Designing a minibinder against a TNase-like protein

The binder covers a patch of strands and adjoining loops, where hydrophobic side chains lie among charged ones, on a TNase-like domain-containing protein from a Geminicoccaceae bacterium.

Target sequence: MQPPVGKATVFRRIFRAGAVSFLFSLACSGLAVAQTVDGLARVGDDGRISVSGHTFRLYGIDLARLGRDCRTTRRPVRCADKSVLVLRDIVDGFVHCHPAGGDEALCTIAGKRMFDERIDIAERLLIEGFAFAGENAPARYRRLERVARSRENGVWGDDFIDIR

Starting binder, 64 residues: MTLFERLVALAERNGYTIEEDDRGRYWLFIPEEGGSYQAVKFDRSDEEIEIAIRELERRERRRR

In silico complex, binder last:
């Protein structure tokens, strides 16, 4: 079993030279209590994240997909399309998703430096202004949305005022 | 032994894995409590390999 790969991703395990080991570093695996789902992720056009054969929505947020055309600084971009593009830039790499009930998950990516703490993808979308905190979101998500609004980030900026 | 081979050996003796993805990027996977993994992306520059070696050696010392 390959520990954390997505279906469309191929990893090749690297071993010390001189060891013969095709076999099976993972003779016995299999049991996950928390069921973290890890792998290279893909983001669908609907903003869902596919990881290791599972498809999730991000827990605690709604992407800014309001069906309105939005402009960035230089050309027309629909808000829903922009938020999905931002999400795709964020998840370019390995993600960790912890299922949070239903089809939702809390997903994190590697920090900026090697070995830094992982970054919550939803929090990054909130502070950058491409998501709204959901009704039952953790308090920190609502705080991040307020910060994004006060900083006029993303959909809160001059090009997106009154998009609620 | 190259720095990269030293990193691979260090990871193996601690039960960690190193994998190359289909885009040529390297990943060090470190098991965490609860069944998840810390995934650390690195390239094969001496700088990043030395950073990884130092951190893995530090973790090994703490476990003793």
């Amino acid at each position: 079993m390959q520990p954390p790969v997505g279906k469309a991703t191929v990893f090749r395990r690297i071993f010390r030279a001189g060891a013969v080991s095709f076999l099976f570093s993972l003779a016995c695996s299999g049991l996950a209590v928390a069921q973290t789902v890890d792998g290279l992720a893909r983001v669908g056009d609907d903003g869902r994240i596919s990881v290791s054969g599972h498809t999730f929505r991000l827990y605690g947020i709604d992407l800014a997909r309001l069906g309105r055309d939005c402009r960035t600084t230089r050309r027309p971009v629909r808000c829903a399309d922009k938020s999905v593009l931002v999400l795709r830039d964020i998840v370019d790499g390995f993600v960790h998703c912890h299922p949070a009930g239903g089809d939702e998950a809390l997903c994190t990516i590697a920090g900026k430096r090697m070995f830094d703490e992982r970054i919550d993808i939803a929090e990054r979308l909130l502070i950058e202004g491409f998501a709204f905190a959901g009704e039952n979101a953790p308090a920190r998500y609502r705080r991040l949305e307020r910060v994004a609004r006060s900083r006029e980030n993303g959909v809160w900026g001059d090009d997106f005022i009154d998009i609620r | 032994m190259t720095l990269f081979e030293r990193l691979v050996a260090l990871a193996e003796r601690n039960g960690y894995t190193i994998e190359e993805d289909d885009r040529g990027r390297y990943w060090l996977f470190i098991p965490e409590e609860g069944g998840s993994y810390q995934a650390v992306k690195f390239d094969r520059s001496d700088e990043e390999i030395e950073i990884a070696i130092r951190e893995l050696e530090r973790r090994e010392r703490r476990r003793r």

Every structure and binding outcome here is a computed prediction, not an assay result. Each mutant is compared with the parent sequence, the best design up to that point. Swaps are always in the binder.

1. How does the F29L mutant stack up against the parent sequence? Ahead of it in predicted binding, so L29 is kept. On the binder's second strand, phenylalanine touches the target's F11 and F94, whereas leucine touches only F94. The binder shifts, and its Y37 gains contacts with the target's D38, F94 and H96. The smaller side chain may let the neighbouring strand settle closer.

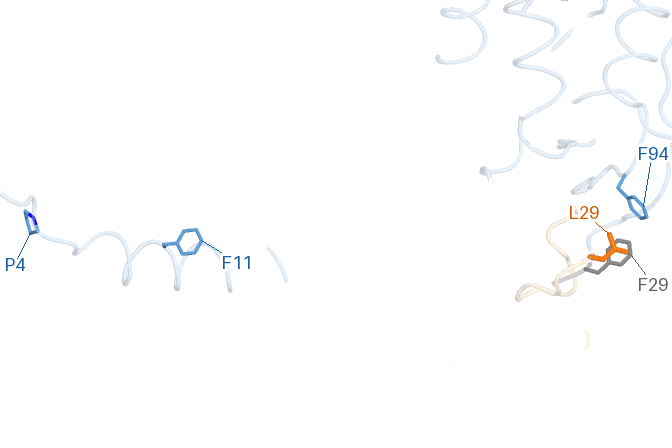
F29L near the target's P4, F11 and F94, with the old side chain gray, the new one orange and target residues blue. Dashes in these pictures mark polar contacts in a single prediction; some don't hold up in repeat predictions, and the text doesn't count them.

2. Would G34A be expected to raise or lower binding? Lower it, most likely, so glycine stays. Neither residue at this loop position holds a steady contact, but the binder's L28 loses the target's F115, and its Y37 loses a backbone hydrogen bond to the target's R118. Perhaps the loop needs a bend that glycine makes more easily.

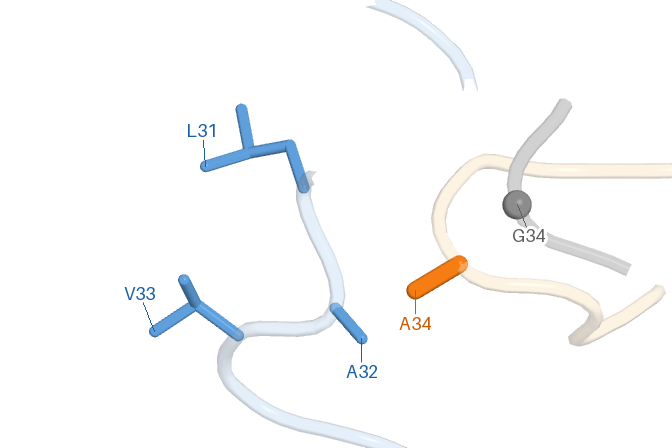
G34A beside the target's L31, A32 and V33.

3. Is binding impaired by R23H? No, it is predicted to be preserved, and the parent sequence stands. The loop arginine forms a salt bridge with the target's D92, which the shorter, mostly neutral histidine only grazes. The binder's Y37 also loses a backbone hydrogen bond to the target's H96, but a new salt bridge from the binder's D22 to the target's R42 may compensate.

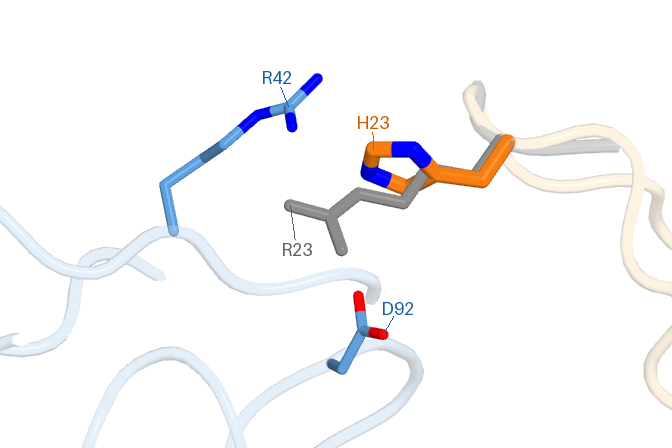
R23H with the target's R42 and D92, the old binder overlaid on the new pose.

4. Can E55V be regarded as beneficial? No, it is predicted to be highly detrimental and is dropped. This glutamate in the second helix rests against the target's F115, and with valine the complex cannot be modelled reliably. Short, branched valine may lack the reach, and it suits a helix less well.

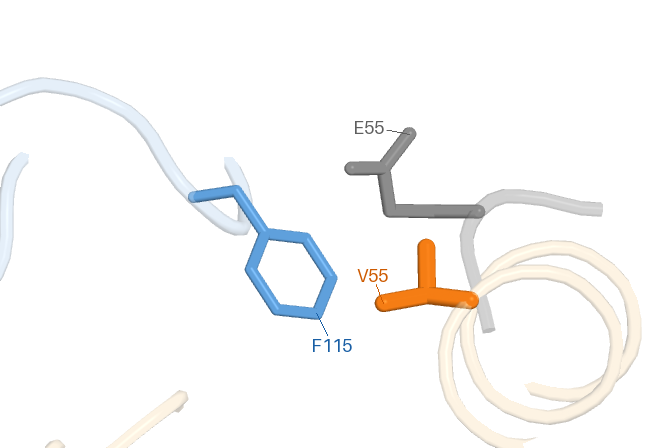
E55V next to the target's F115.

5. Is binding lost with R23M, R25N and A39L together? Yes, predicted binding declines steeply, and none is kept. In the parent sequence both arginines pair with the target's D92, while A39, on the third strand, sits against the target's F94. The mutant has no dependable placement. Removing both positive charges could be responsible, as could crowding by leucine.

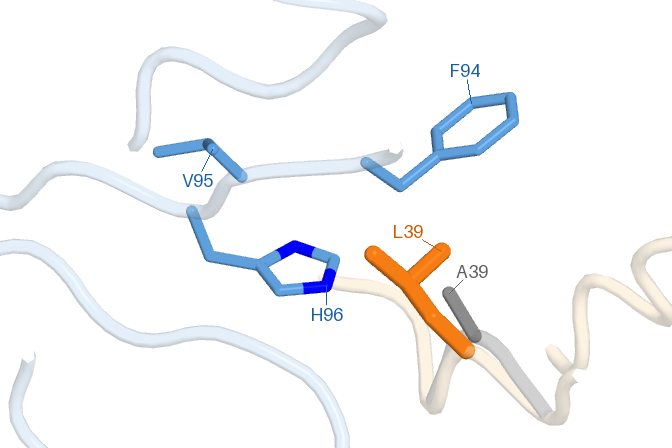
A39L overlaid on the earlier pose, near the target's F94, V95 and H96.

6. Does E48D leave the binder binding better or worse? Better, by prediction, and D48 joins the parent sequence. Aspartate keeps the negative charge at this second-helix position and is one carbon shorter. Both residues lie against the target's M114, so the contacts do not explain the gain.

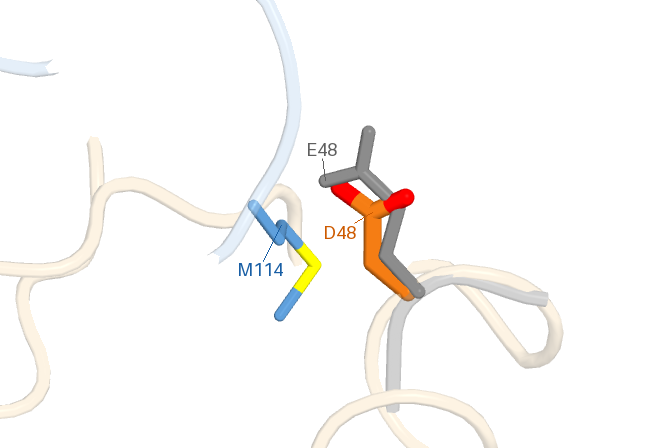
E48D beside the target's M114, the old binder overlaid on the new pose.

7. How does a mutant with E19R, P31V and A39V compare with the parent sequence? Far behind it in predicted binding, so it is set aside. Beforehand, first-strand E19 grazes the target's F94, A39 rests on that ring, and second-strand P31 has no lasting contact. Afterwards no binding arrangement is convincing. Charge reversal, loss of proline's rigidity and added bulk are all possible causes.

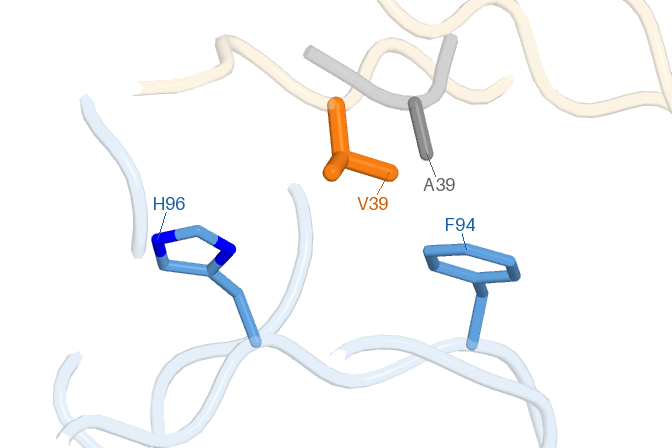
A39V near the target's F94 and H96.

8. Should we expect Q38W to raise or lower binding? Lower it sharply, most likely, so glutamine stays. On the third strand, glutamine brushes the target's F115, D116 and R118. Tryptophan leans on R118, but the binder's D21 loses the target's L40, and its S36 loses a hydrogen bond to the target's D38. The large ring may disturb how the strands sit.

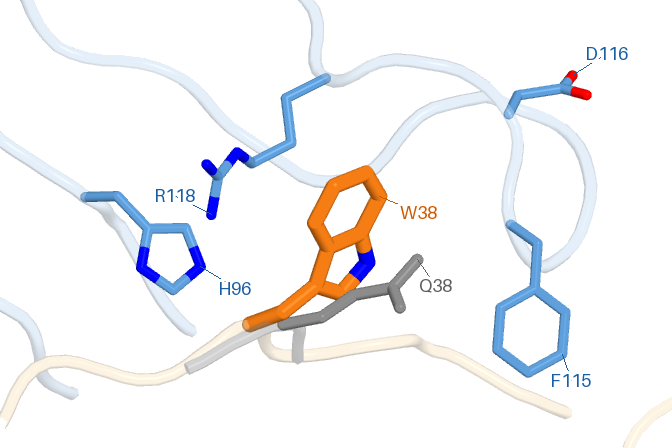
Q38W among the target's H96, F115, D116 and R118.

9. Is binding impaired by V40I? Yes, severely in the prediction, and valine is retained. This third-strand valine nestles against the target's M114 and F115, while the isoleucine mutant cannot be placed with confidence. The two differ by just one carbon, which suggests a fit with little room to spare.

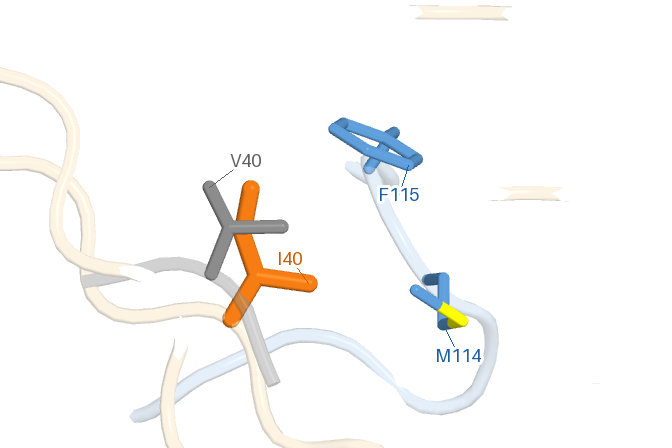
V40I beside the target's M114 and F115.

10. Can L28E be counted as helpful for engaging the target? No, its computed effect is very harmful, and it is discarded. Second-strand leucine lies against the target's F115, and glutamate yields no trustworthy complex. Burying a charge beside that hydrophobic ring would plausibly be costly.

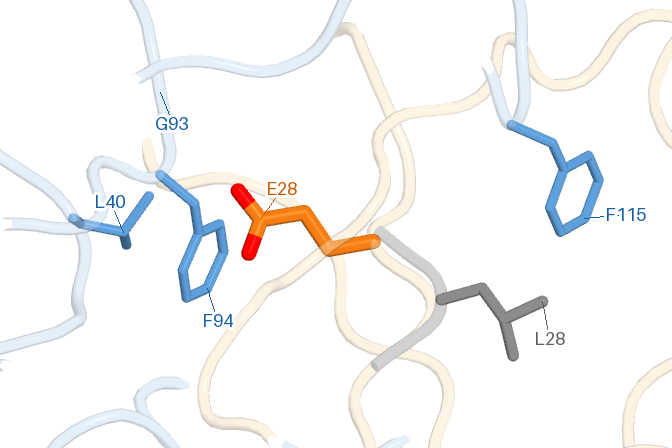
L28E overlaid on the earlier pose, with the target's L40, G93, F94 and F115.

11. Is binding lost with Q38F? Yes, modelled binding falls a long way, and Q38 remains. Phenylalanine turns glutamine's light touches on the target's F115 and R118 into firmer contacts. The binder shifts, and its Y37 gains a backbone hydrogen bond to the target's D38 while its S36 loses its bond to that residue. Both aromatic swaps break this S36 bond, so bulk here seems to cost more than it brings.

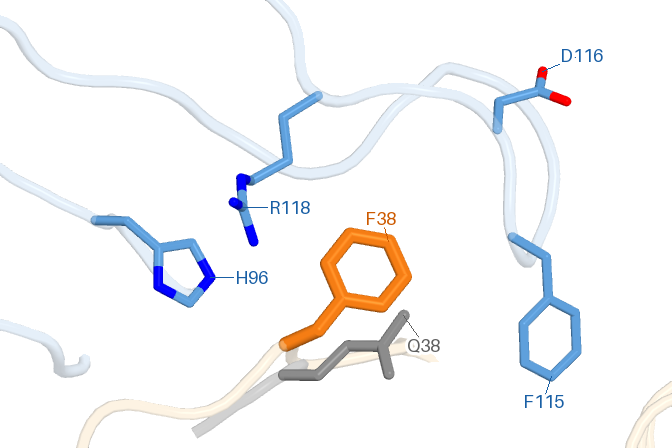
Q38F among the target's H96, F115, D116 and R118.

12. Do Y16L, E19L and A52S leave binding better or worse? Much worse, by prediction, and all are dropped. In the parent sequence, loop residue Y16 makes no steady contact, E19 skims the target's F94, and second-helix A52 skims the target's M114 and F115. The mutant finds no reliable position. These slight contacts explain little, and we cannot single out one swap.

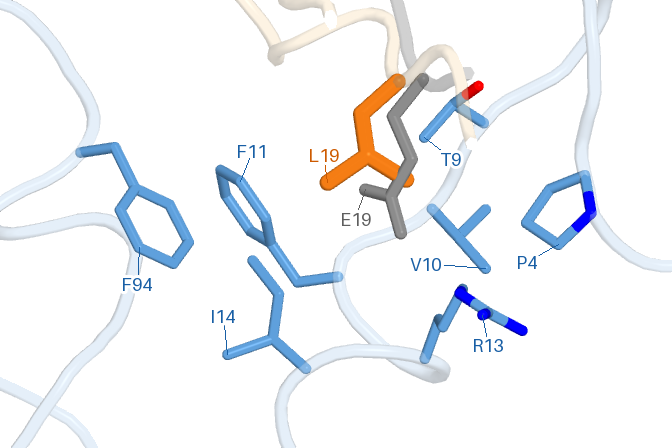
E19L near target residues including F11, R13, I14 and F94.

13. Where does R44M stand against the parent sequence? Far behind in computed binding, so arginine stays. Neither side chain at this loop position holds on to the target, yet the hydrogen bond from the binder's S36 to the target's D38 disappears. An indirect effect on the binder's shape or charge is possible, but the contacts leave the cause open.

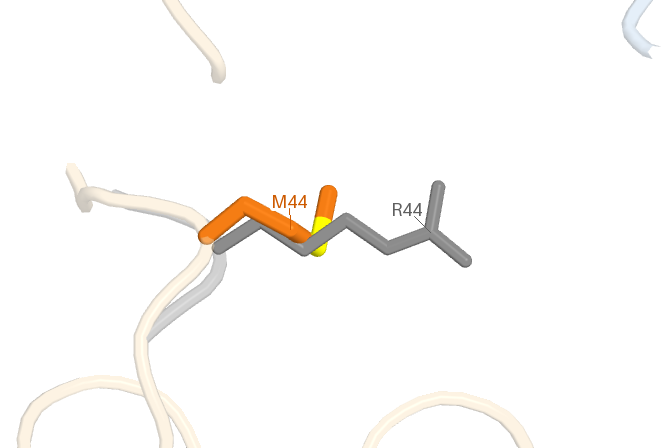
R44M, the old binder overlaid on the new pose, with no target residue close enough to draw.

14. Would A11V, E20R and R63A together be expected to raise or lower binding? Raise it, most likely, and all three enter the parent sequence. Positions 11 and 63, in the first and second helices, make no steady contact before or after. On the first strand, R20 grazes the target's L40 where glutamate had no lasting contact, and the binder's E19 now settles against the target's F94. That strand may sit better, but no single swap can take the credit.

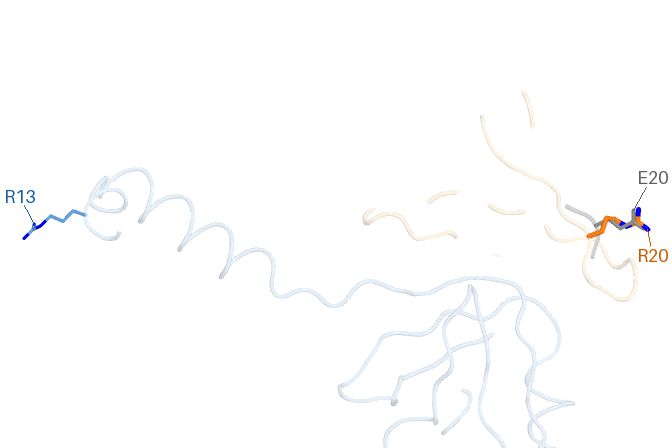
E20R near the target's R13.

15. Is binding impaired by R23K? No, it is predicted to hold about level, and the parent sequence is unchanged. Lysine keeps the positive charge and the salt bridge to the target's D92, although the binder's D22 loses its bridge to the target's R42. Since histidine is also tolerated, position 23 appears forgiving, perhaps because the binder's R25 also pairs with D92.

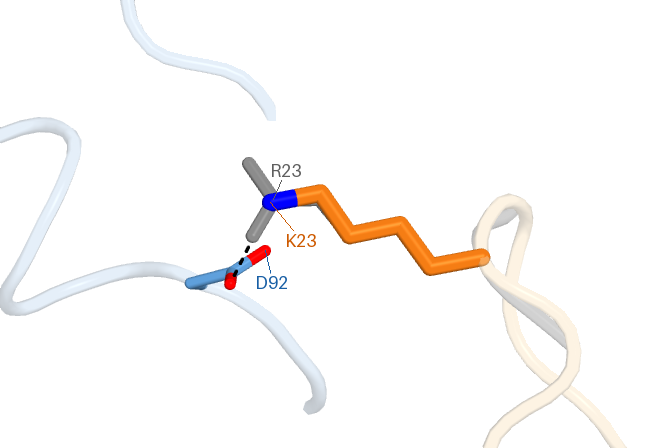
R23K beside the target's D92.

16. Can D22L, R23K and A39H be regarded as beneficial? No, they are predicted to be strongly detrimental and are not kept. In the loop, L22 gives up the salt bridge to the target's R42, while K23 still pairs with the target's D92. H39 touches the target's D38 as well as F94. The binder's R25 and Y37 gain hydrogen bonds involving backbone atoms, but its S36 loses its bond to the target's D38, and Y37 loses its packing there and its bond to the target's G39. R23K alone is neutral, so suspicion falls on the other swaps or the combination.

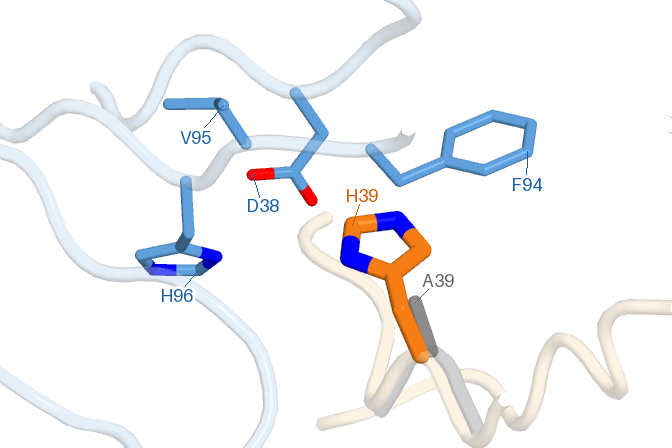
A39H near the target's D38, F94, V95 and H96.

The best design overall is the mutant from trial 14, carrying A11V, E20R, F29L, E48D and R63A. It is predicted to bind far better than the starting binder, with a confidently modelled interface.

Final sequence: MTLFERLVALVERNGYTIERDDRGRYWLLIPEEGGSYQAVKFDRSDEDIEIAIRELERRERRAR

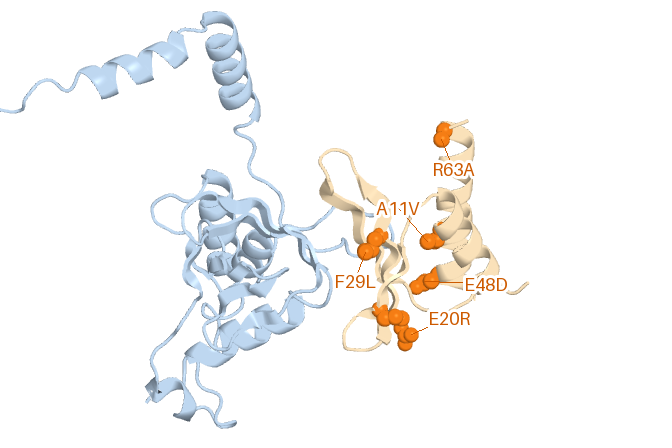
The whole final complex, target pale blue and binder pale orange, with side chains that differ from the start as orange spheres.

So what does this target want? The predictions favor close-fitting cover for two hydrophobic patches. The target's F94 is met by the binder's E19, W27, L29, Y37 and A39, with leucine preferred to phenylalanine at 29. The target's M114 and F115 are met by the binder's L28, V40, F42, D48, I51 and E55, with leucine favored at 28, valine at 40, aspartate at 48 and glutamate at 55.

Around these patches, the favored design pairs binder R23 and R25 with target D92, binder D22 with target R42, and binder E32 with target R118. Position 23 also accepts lysine or histidine. The binder's S36 hydrogen-bonds to the target's D38, a bond missing from several much weaker predictions.

The predictions argue against aromatic bulk at binder position 38, a negative charge at 28, isoleucine at 40 and valine at 55. They also favor keeping G34 and R44, though neither steadily touches the target. Alanine looks the safest choice at 39, with the caution that larger residues there were only tried alongside other swaps.